Q: The target is a RelE/StbE family addiction module toxin from Bacteroidota: MKKIRYSTKAKKDLKKYRNDLQLMKALYDVLEKLANGTILPKEYKAHVLIGKYKDCMECHIKSNFLLIWIDTEHDVIEIVRIGSHSELF

The starting minibinder is: NNELSPEEDFELLDQQSDKMAKKIPGFKEKLEELKKKRNDPKARKKAKKLVKKSMDLLLELFEEKYQ

Co-folded model of the target and the binder:
């Protein structure tokens, strides 16, 4: 089981959305898959980013709700940002 | 804010009951009491509050393990 670590910005992002239970449940489902090493289903459109978040992974938790993370070689997943496309880019 | 439906609230609490019982004393007993009155508005309101607390704890479990 991989470990999850939230960046400072990701913690602030979470506070903005913590009352949206549909988004929080969707986030939890993805984090559990990542922590268990489960390959994300294709509908999440997981891919590597370039530019601003070079070498980070991105997926679509929901329509217009993105998760950006770094999957390290030491079984640690660092959550970089959580939010809408316009908020993160 | 997009809330879960009452049915989704109870489903989430059931799915996570073993984890929540370790963090919240009497969780399973409280959940069973609420389920007996699942159509009662007061019980639905209590279940929603319990979901909010449970979700916060579930997300914090990831952080606690990794600090």
């Amino acid at each position: 089981m991989k470990k999850i670590r939230y960046s400072t910005k990701a913690k602030k992002d979470l506070k903005k959305y913590r009352n949206d239970l549909q988004l929080m449940k969707a986030l939890y489902d993805v984090l559990e898959k990542l922590a268990n090493g489960t390959i994300l289903p294709k509908e999440y459109k997981a891919h590597v980013l370039i530019g601003k978040y070079k070498d980070c992974m991105e997926c679509h938790i929901k329509s217009n709700f993105l998760l950006i993370w770094i999957d390290t070689e030491h079984d640690v997943i660092e959550i970089v940002r959580i939010g809408s496309h316009s908020e993160l880019f | 804010n997009n809330e879960l439906s009452p049915e989704e609230d109870f489903e989430l609490l059931d799915q996570q009951s073993d984890k929540m019982a370790k963090k919240i004393p009497g969780f399973k007993e409280k959940l069973e009491e609420l389920k007996k009155k699942r159509n009662d508005p007061k019980a639905r309101k209590k279940a929603k509050k319990l979901v909010k607390k449970s979700m916060d704890l579930l997300l914090e479990l990831f952080e606690e393990k990794y600090q």

A: Every structure and outcome here is computed by a model, and none is measured.

Q: Binder K65, in the tail, grazes target M1. Is binding gained or reduced with K65G?

A: Gained, the model predicts, so this becomes the parent sequence. G65 only brushes target M1, K2 and K3, but other contacts rearrange: binder L59 meets target Y6, and binder M55 trades target M24 for L21. Glycine's flexibility may let the neighboring helix settle differently.

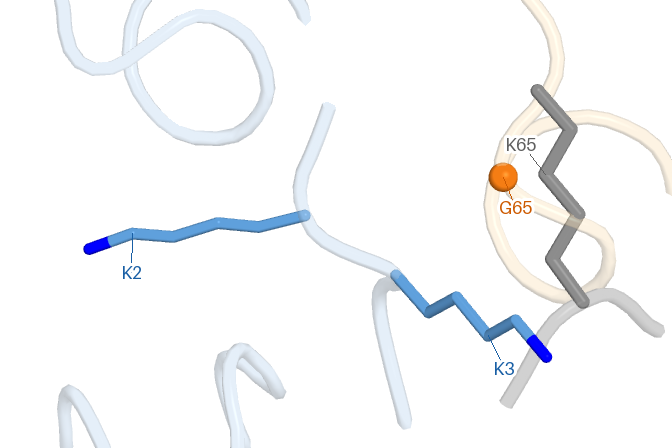
K65G near target K2 and K3, with the old side chain gray, the new one orange and target residues blue. In every panel, a dashed line is a polar contact in that particular model; some don't hold up in repeat predictions, and the text doesn't count them.

Q: Binder S54, in helix 3, has no steady target contact. Is S54A tolerated without loss of affinity?

A: No, predicted affinity falls sharply, and the model cannot place the binder with confidence. The contacts don't explain why. S54 stays.

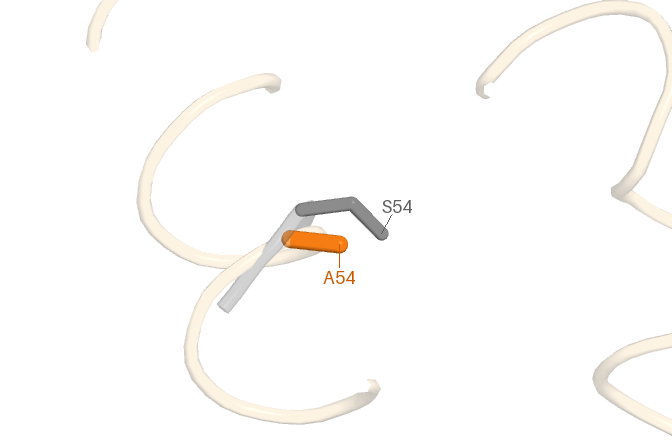
S54A, with no target residue close enough to draw.

Q: Binder L12, in helix 1, has no lasting target contact in the parent sequence. True or false: L12F would cost some binding.

A: False; it gains predicted binding and is carried forward. F12 rests against target K25, although binder L59 loses target L14. The larger ring probably reaches the hydrocarbon stretch of that lysine more easily.

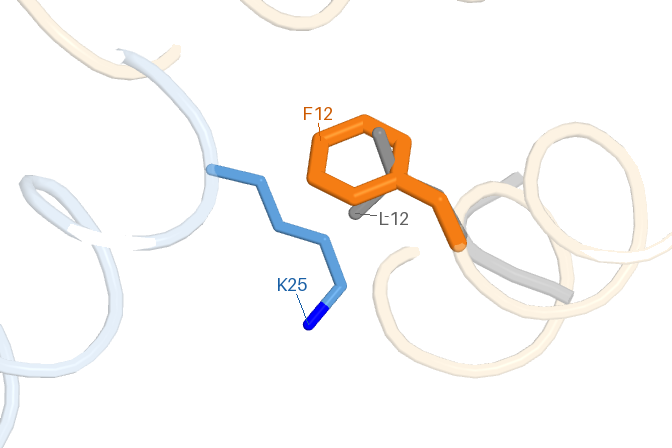
L12F beside target K25.

Q: Binder E3, in the opening loop, has a backbone hydrogen bond with target Q22. Should I expect E3Q to leave binding intact, or change it?

A: Expect a change for the better, and Q3 joins the parent sequence. It keeps that bond, hydrogen-bonds to the backbone of target N19 and lies against target L21. Unlike glutamate, glutamine has a side chain that can donate a hydrogen bond, which may explain the gain.

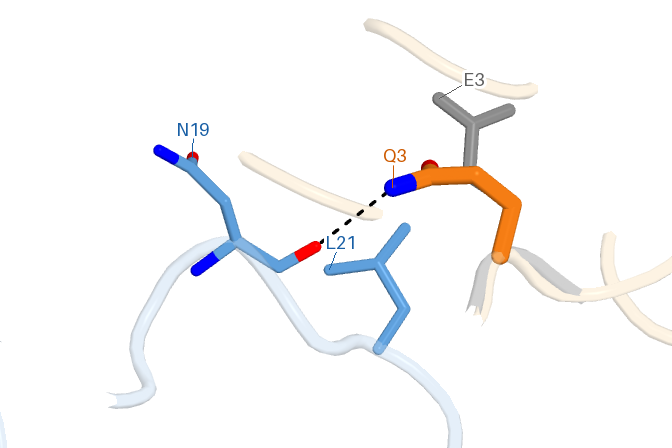
E3Q with target N19 and L21.

Q: Binder F12, L58 and E63 touch target K25, Y28 and Y6, respectively. Is binding gained or reduced with F12I, L58V and E63D together?

A: Greatly reduced in the prediction, so none is kept. The binder shifts: I12 still meets target K25, but V58 moves to target Y6, L14 and M24, and D63 only skims target K3 and I4. Smaller side chains may fail to hold the pose, though no single swap can be blamed.

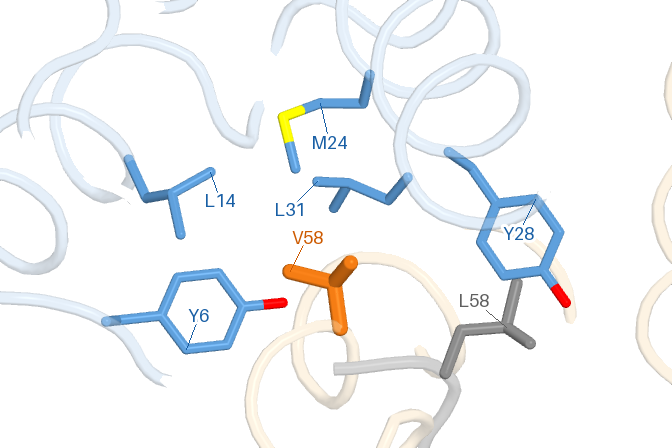
L58V among target Y6, L14, M24, Y28 and L31.

Q: Binder N2 lies against target D20 and Q22, with backbone hydrogen bonds along target D20, L21 and Q22. Is N2L tolerated without loss of affinity?

A: No, modelled affinity drops, and N2 stays. L2 still touches target D20 and bonds to L21, but loses Q22 and the bond to D20. A small polar residue probably suits this close backbone pairing better than leucine.

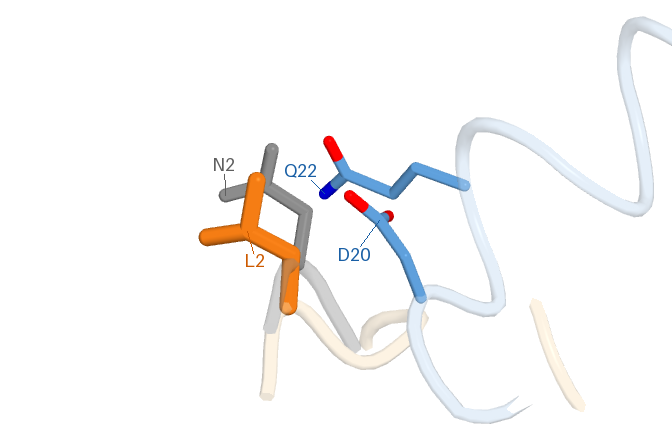
N2L beside target D20 and Q22.

Q: Binder K19 forms a salt bridge with target E32, and binder K48 grazes target L21. Binder F62 sits among target I4, Y28, L31 and E32, pairing backbones with I4. True or false: K19S, K48W and F62Y together would cost binding.

A: True, the predicted loss is large, and the design is dropped. S19 loses the salt bridge, W48 remains peripheral, and Y62 keeps the phenylalanine's contacts. The binder's opening loop also loosens. The missing charge or a hydroxyl in a greasy site could be responsible, but this design cannot separate the swaps.

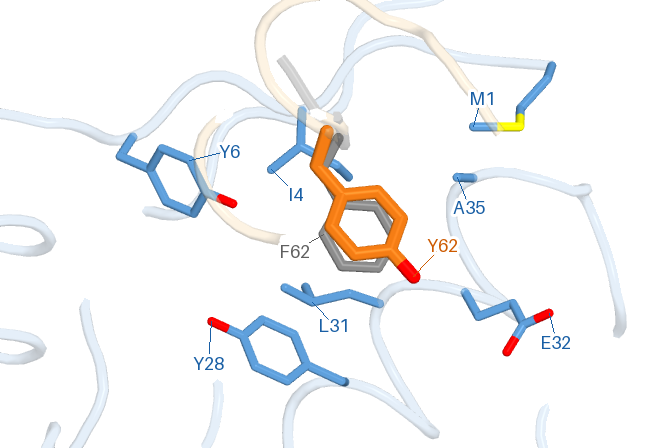
F62Y amid target residues including I4, Y28, L31 and E32.

Q: Binder E63, in helix 3, leans on target Y6. Should I expect E63M to leave binding intact, or change it?

A: Expect a change, much for the worse, so E63 remains. M63 touches target Y6 and K11, while binder E8 loses its hydrogen bond to target Q22. A negative charge may suit the neighborhood of K11, even without a steady salt bridge in the parent sequence.

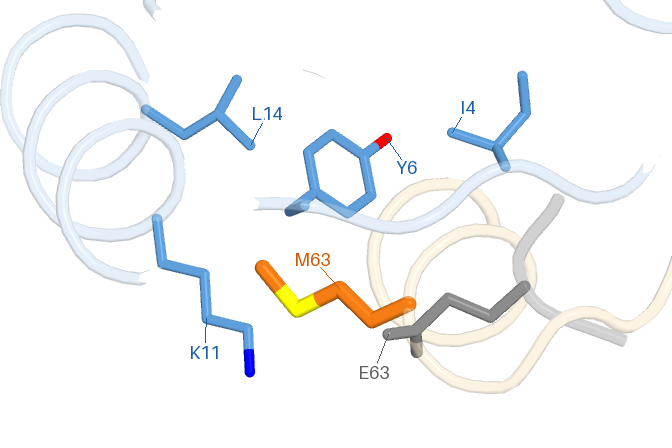
E63M with target I4, Y6, K11 and L14.

Q: Binder K52, also in helix 3, rests on target L21. Is binding gained or reduced with K52T?

A: Reduced, by prediction, and K52 stays. T52 hardly reaches that leucine. Lysine's long hydrocarbon stem probably supplies a contact that short, branched threonine cannot.

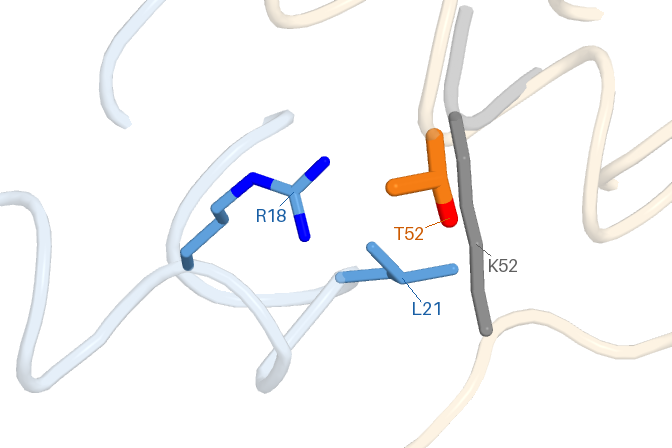
K52T near target R18 and L21.

Q: Binder F12 and L58 touch target K25 and Y28, respectively, and binder D56 forms a salt bridge with target R18. Are F12Y, D56N and L58I tolerated together?

A: No, computed affinity falls, and the parent sequence stands. Y12 and I58 keep their partners, but neutral N56 has no steady target contact. The lost salt bridge is a plausible cause, though D56N is not isolated here.

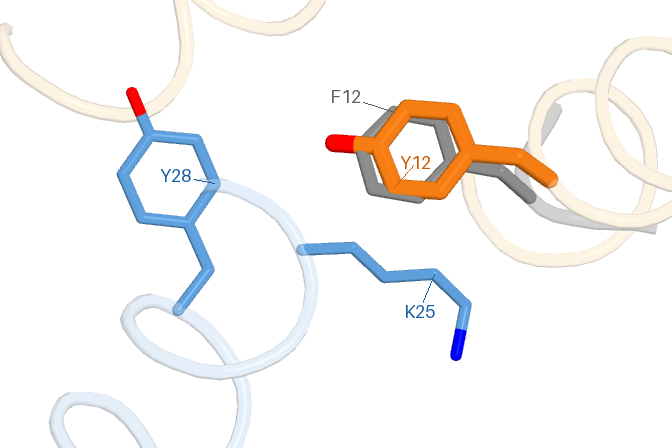
F12Y beside target K25 and Y28.

Q: Binder F62 nestles against target I4, Y28, L31 and E32. True or false: F62W would cost some binding.

A: True, a great deal in the model, so F62 is retained. W62 reaches target Y6 but loses E32 and the backbone pairing with I4, and binder L59 comes away from target Y6. The bulkier ring seems to disturb a close fit.

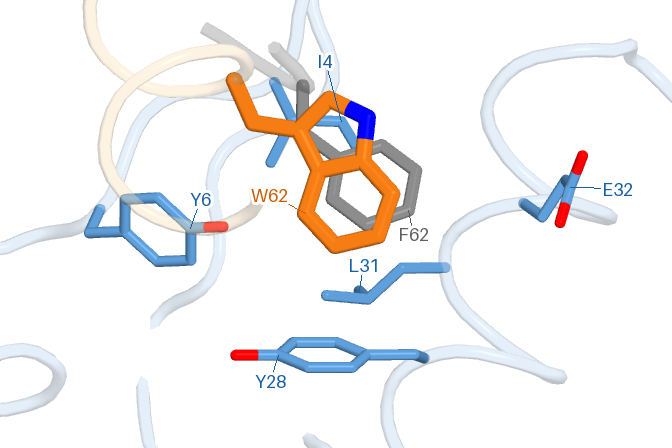
F62W among target I4, Y6, Y28, L31 and E32.

Q: Binder K48, in helix 3, only brushes target L21. Should I expect K48L to leave binding intact, or change it?

A: Expect a change for the worse; K48 stays. L48 makes no firmer contact, while binder Q3 loses target N19 and L21, and binder F12 loses target K25. The effect appears indirect, and the local contact doesn't explain it.

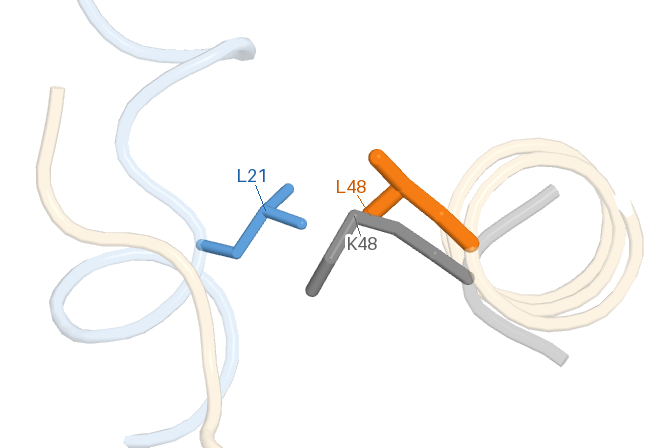
K48L near target L21.

Q: Binder M55, in helix 3, touches target L21, M24, K25 and Y28, with a backbone hydrogen bond to Y28. Is binding gained or reduced with M55L?

A: Neither; predicted binding is about the same, and the parent sequence keeps M55. L55 loses target L21 and that bond, but binder Q16 and K19 gain hydrogen bonds to target Y28. Leucine seems an adequate hydrophobic substitute, with gains and losses roughly balancing.

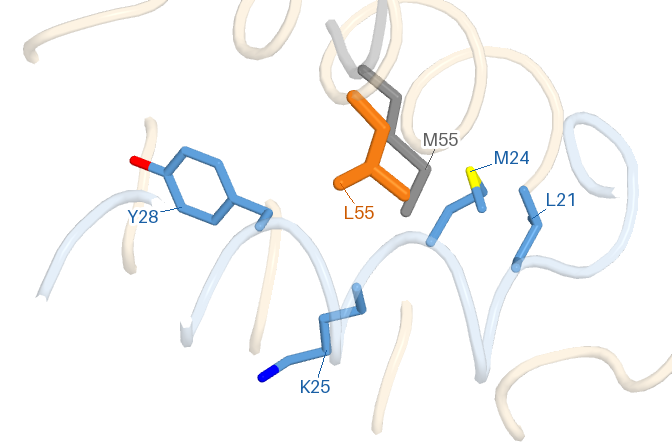
M55L with target L21, M24, K25 and Y28.

Q: Binder N1 lies against target N19. Is N1L tolerated without loss of affinity?

A: No, predicted affinity declines, so N1 stays. L1 contacts target D20 instead, and binder E8 loses its bond to target Q22. This polar target loop probably offers leucine little.

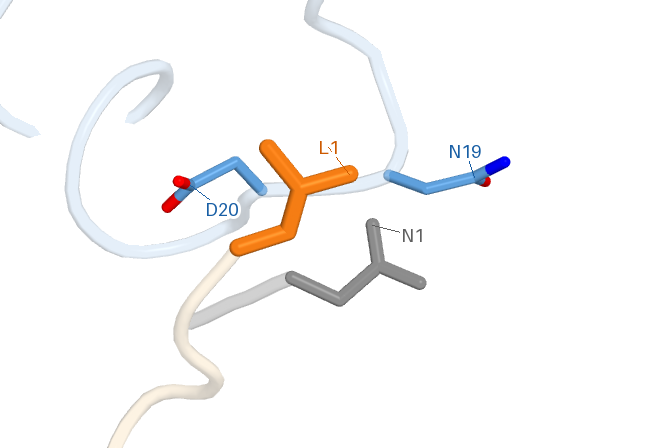
N1L beside target N19 and D20.

Q: Binder E8, in helix 1, hydrogen-bonds to target Q22. True or false: E8R would cost some binding.

A: True, modelled binding falls steeply, and E8 is kept. R8 scarcely meets target Q22, binder N1 leaves target N19, and binder N2 loses its backbone pairing with target L21 and Q22. A longer, positive side chain that cannot accept the hydrogen bond may dislodge the opening loop.

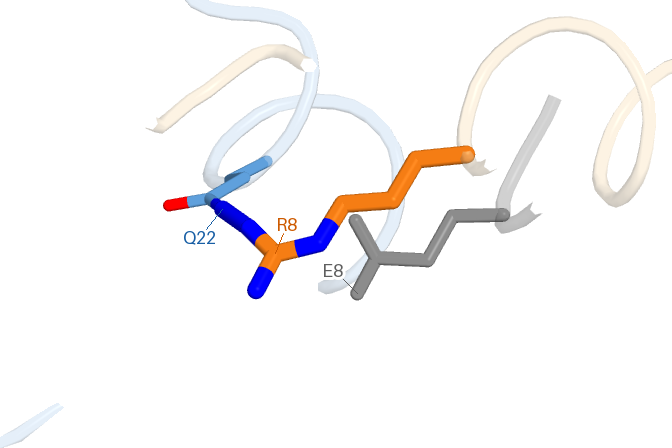
E8R near target Q22.

Q: Binder M55 touches target L21, M24, K25 and Y28, binder L58 touches target Y28, and binder Y66 has no steady partner. Should I expect M55L, L58N and Y66L together to leave binding intact, or change it?

A: Expect a change for the better, and all three are carried forward. L55 holds target M24, K25 and Y28, N58 still meets Y28, and L66 has no steady contact. Binder F12 now touches target Y28, and binder Q16 and K19 hydrogen-bond to it, though binder L59 leaves it and K19 gives up target E32. Since M55L alone is about neutral, the gain probably involves L58N, Y66L or the combination, perhaps through helix 1 engaging that tyrosine.

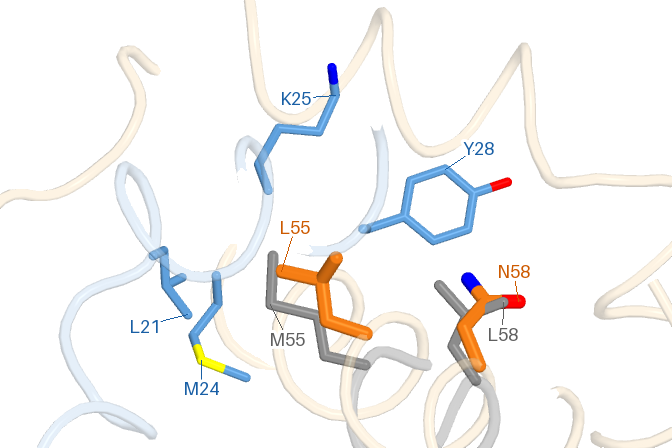
M55L and L58N with target L21, M24, K25 and Y28.

Q: Which design comes out best overall?

A: That one, which is predicted to bind far better than the start. It carries E3Q, L12F, M55L, L58N, K65G and Y66L: NNQLSPEEDFEFLDQQSDKMAKKIPGFKEKLEELKKKRNDPKARKKAKKLVKKSLDLNLELFEEGLQ

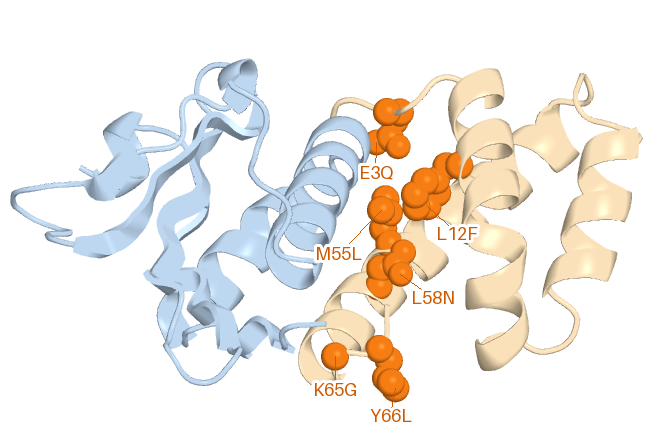
The final complex, with the target pale blue, the binder pale orange and side chains that differ from the start as orange spheres.

Q: What does this target want from a binder?

A: The predictions favor a polar opening loop, with binder N1, N2 and Q3 along target N19 to Q22, and glutamate over arginine at binder position 8. They favor hydrophobic side chains across the middle: binder F12 against target K25 and Y28, leucine or methionine at binder 55 against target M24, K25 and Y28, and binder F62 between target I4 and the target helix. Binder L4 and L59 also sit in the interface, though neither is varied.

Around these, the model prefers a long K52 reaching target L21, acidic E63 near target Y6 and K11, probably acidic D56 facing target R18, and glycine at binder 65. It disfavors leucine at binder 1, 2 or 48, tryptophan at 62 and methionine at 63. It also disfavors alanine at binder 54, even though the serine there has no steady contact with the target.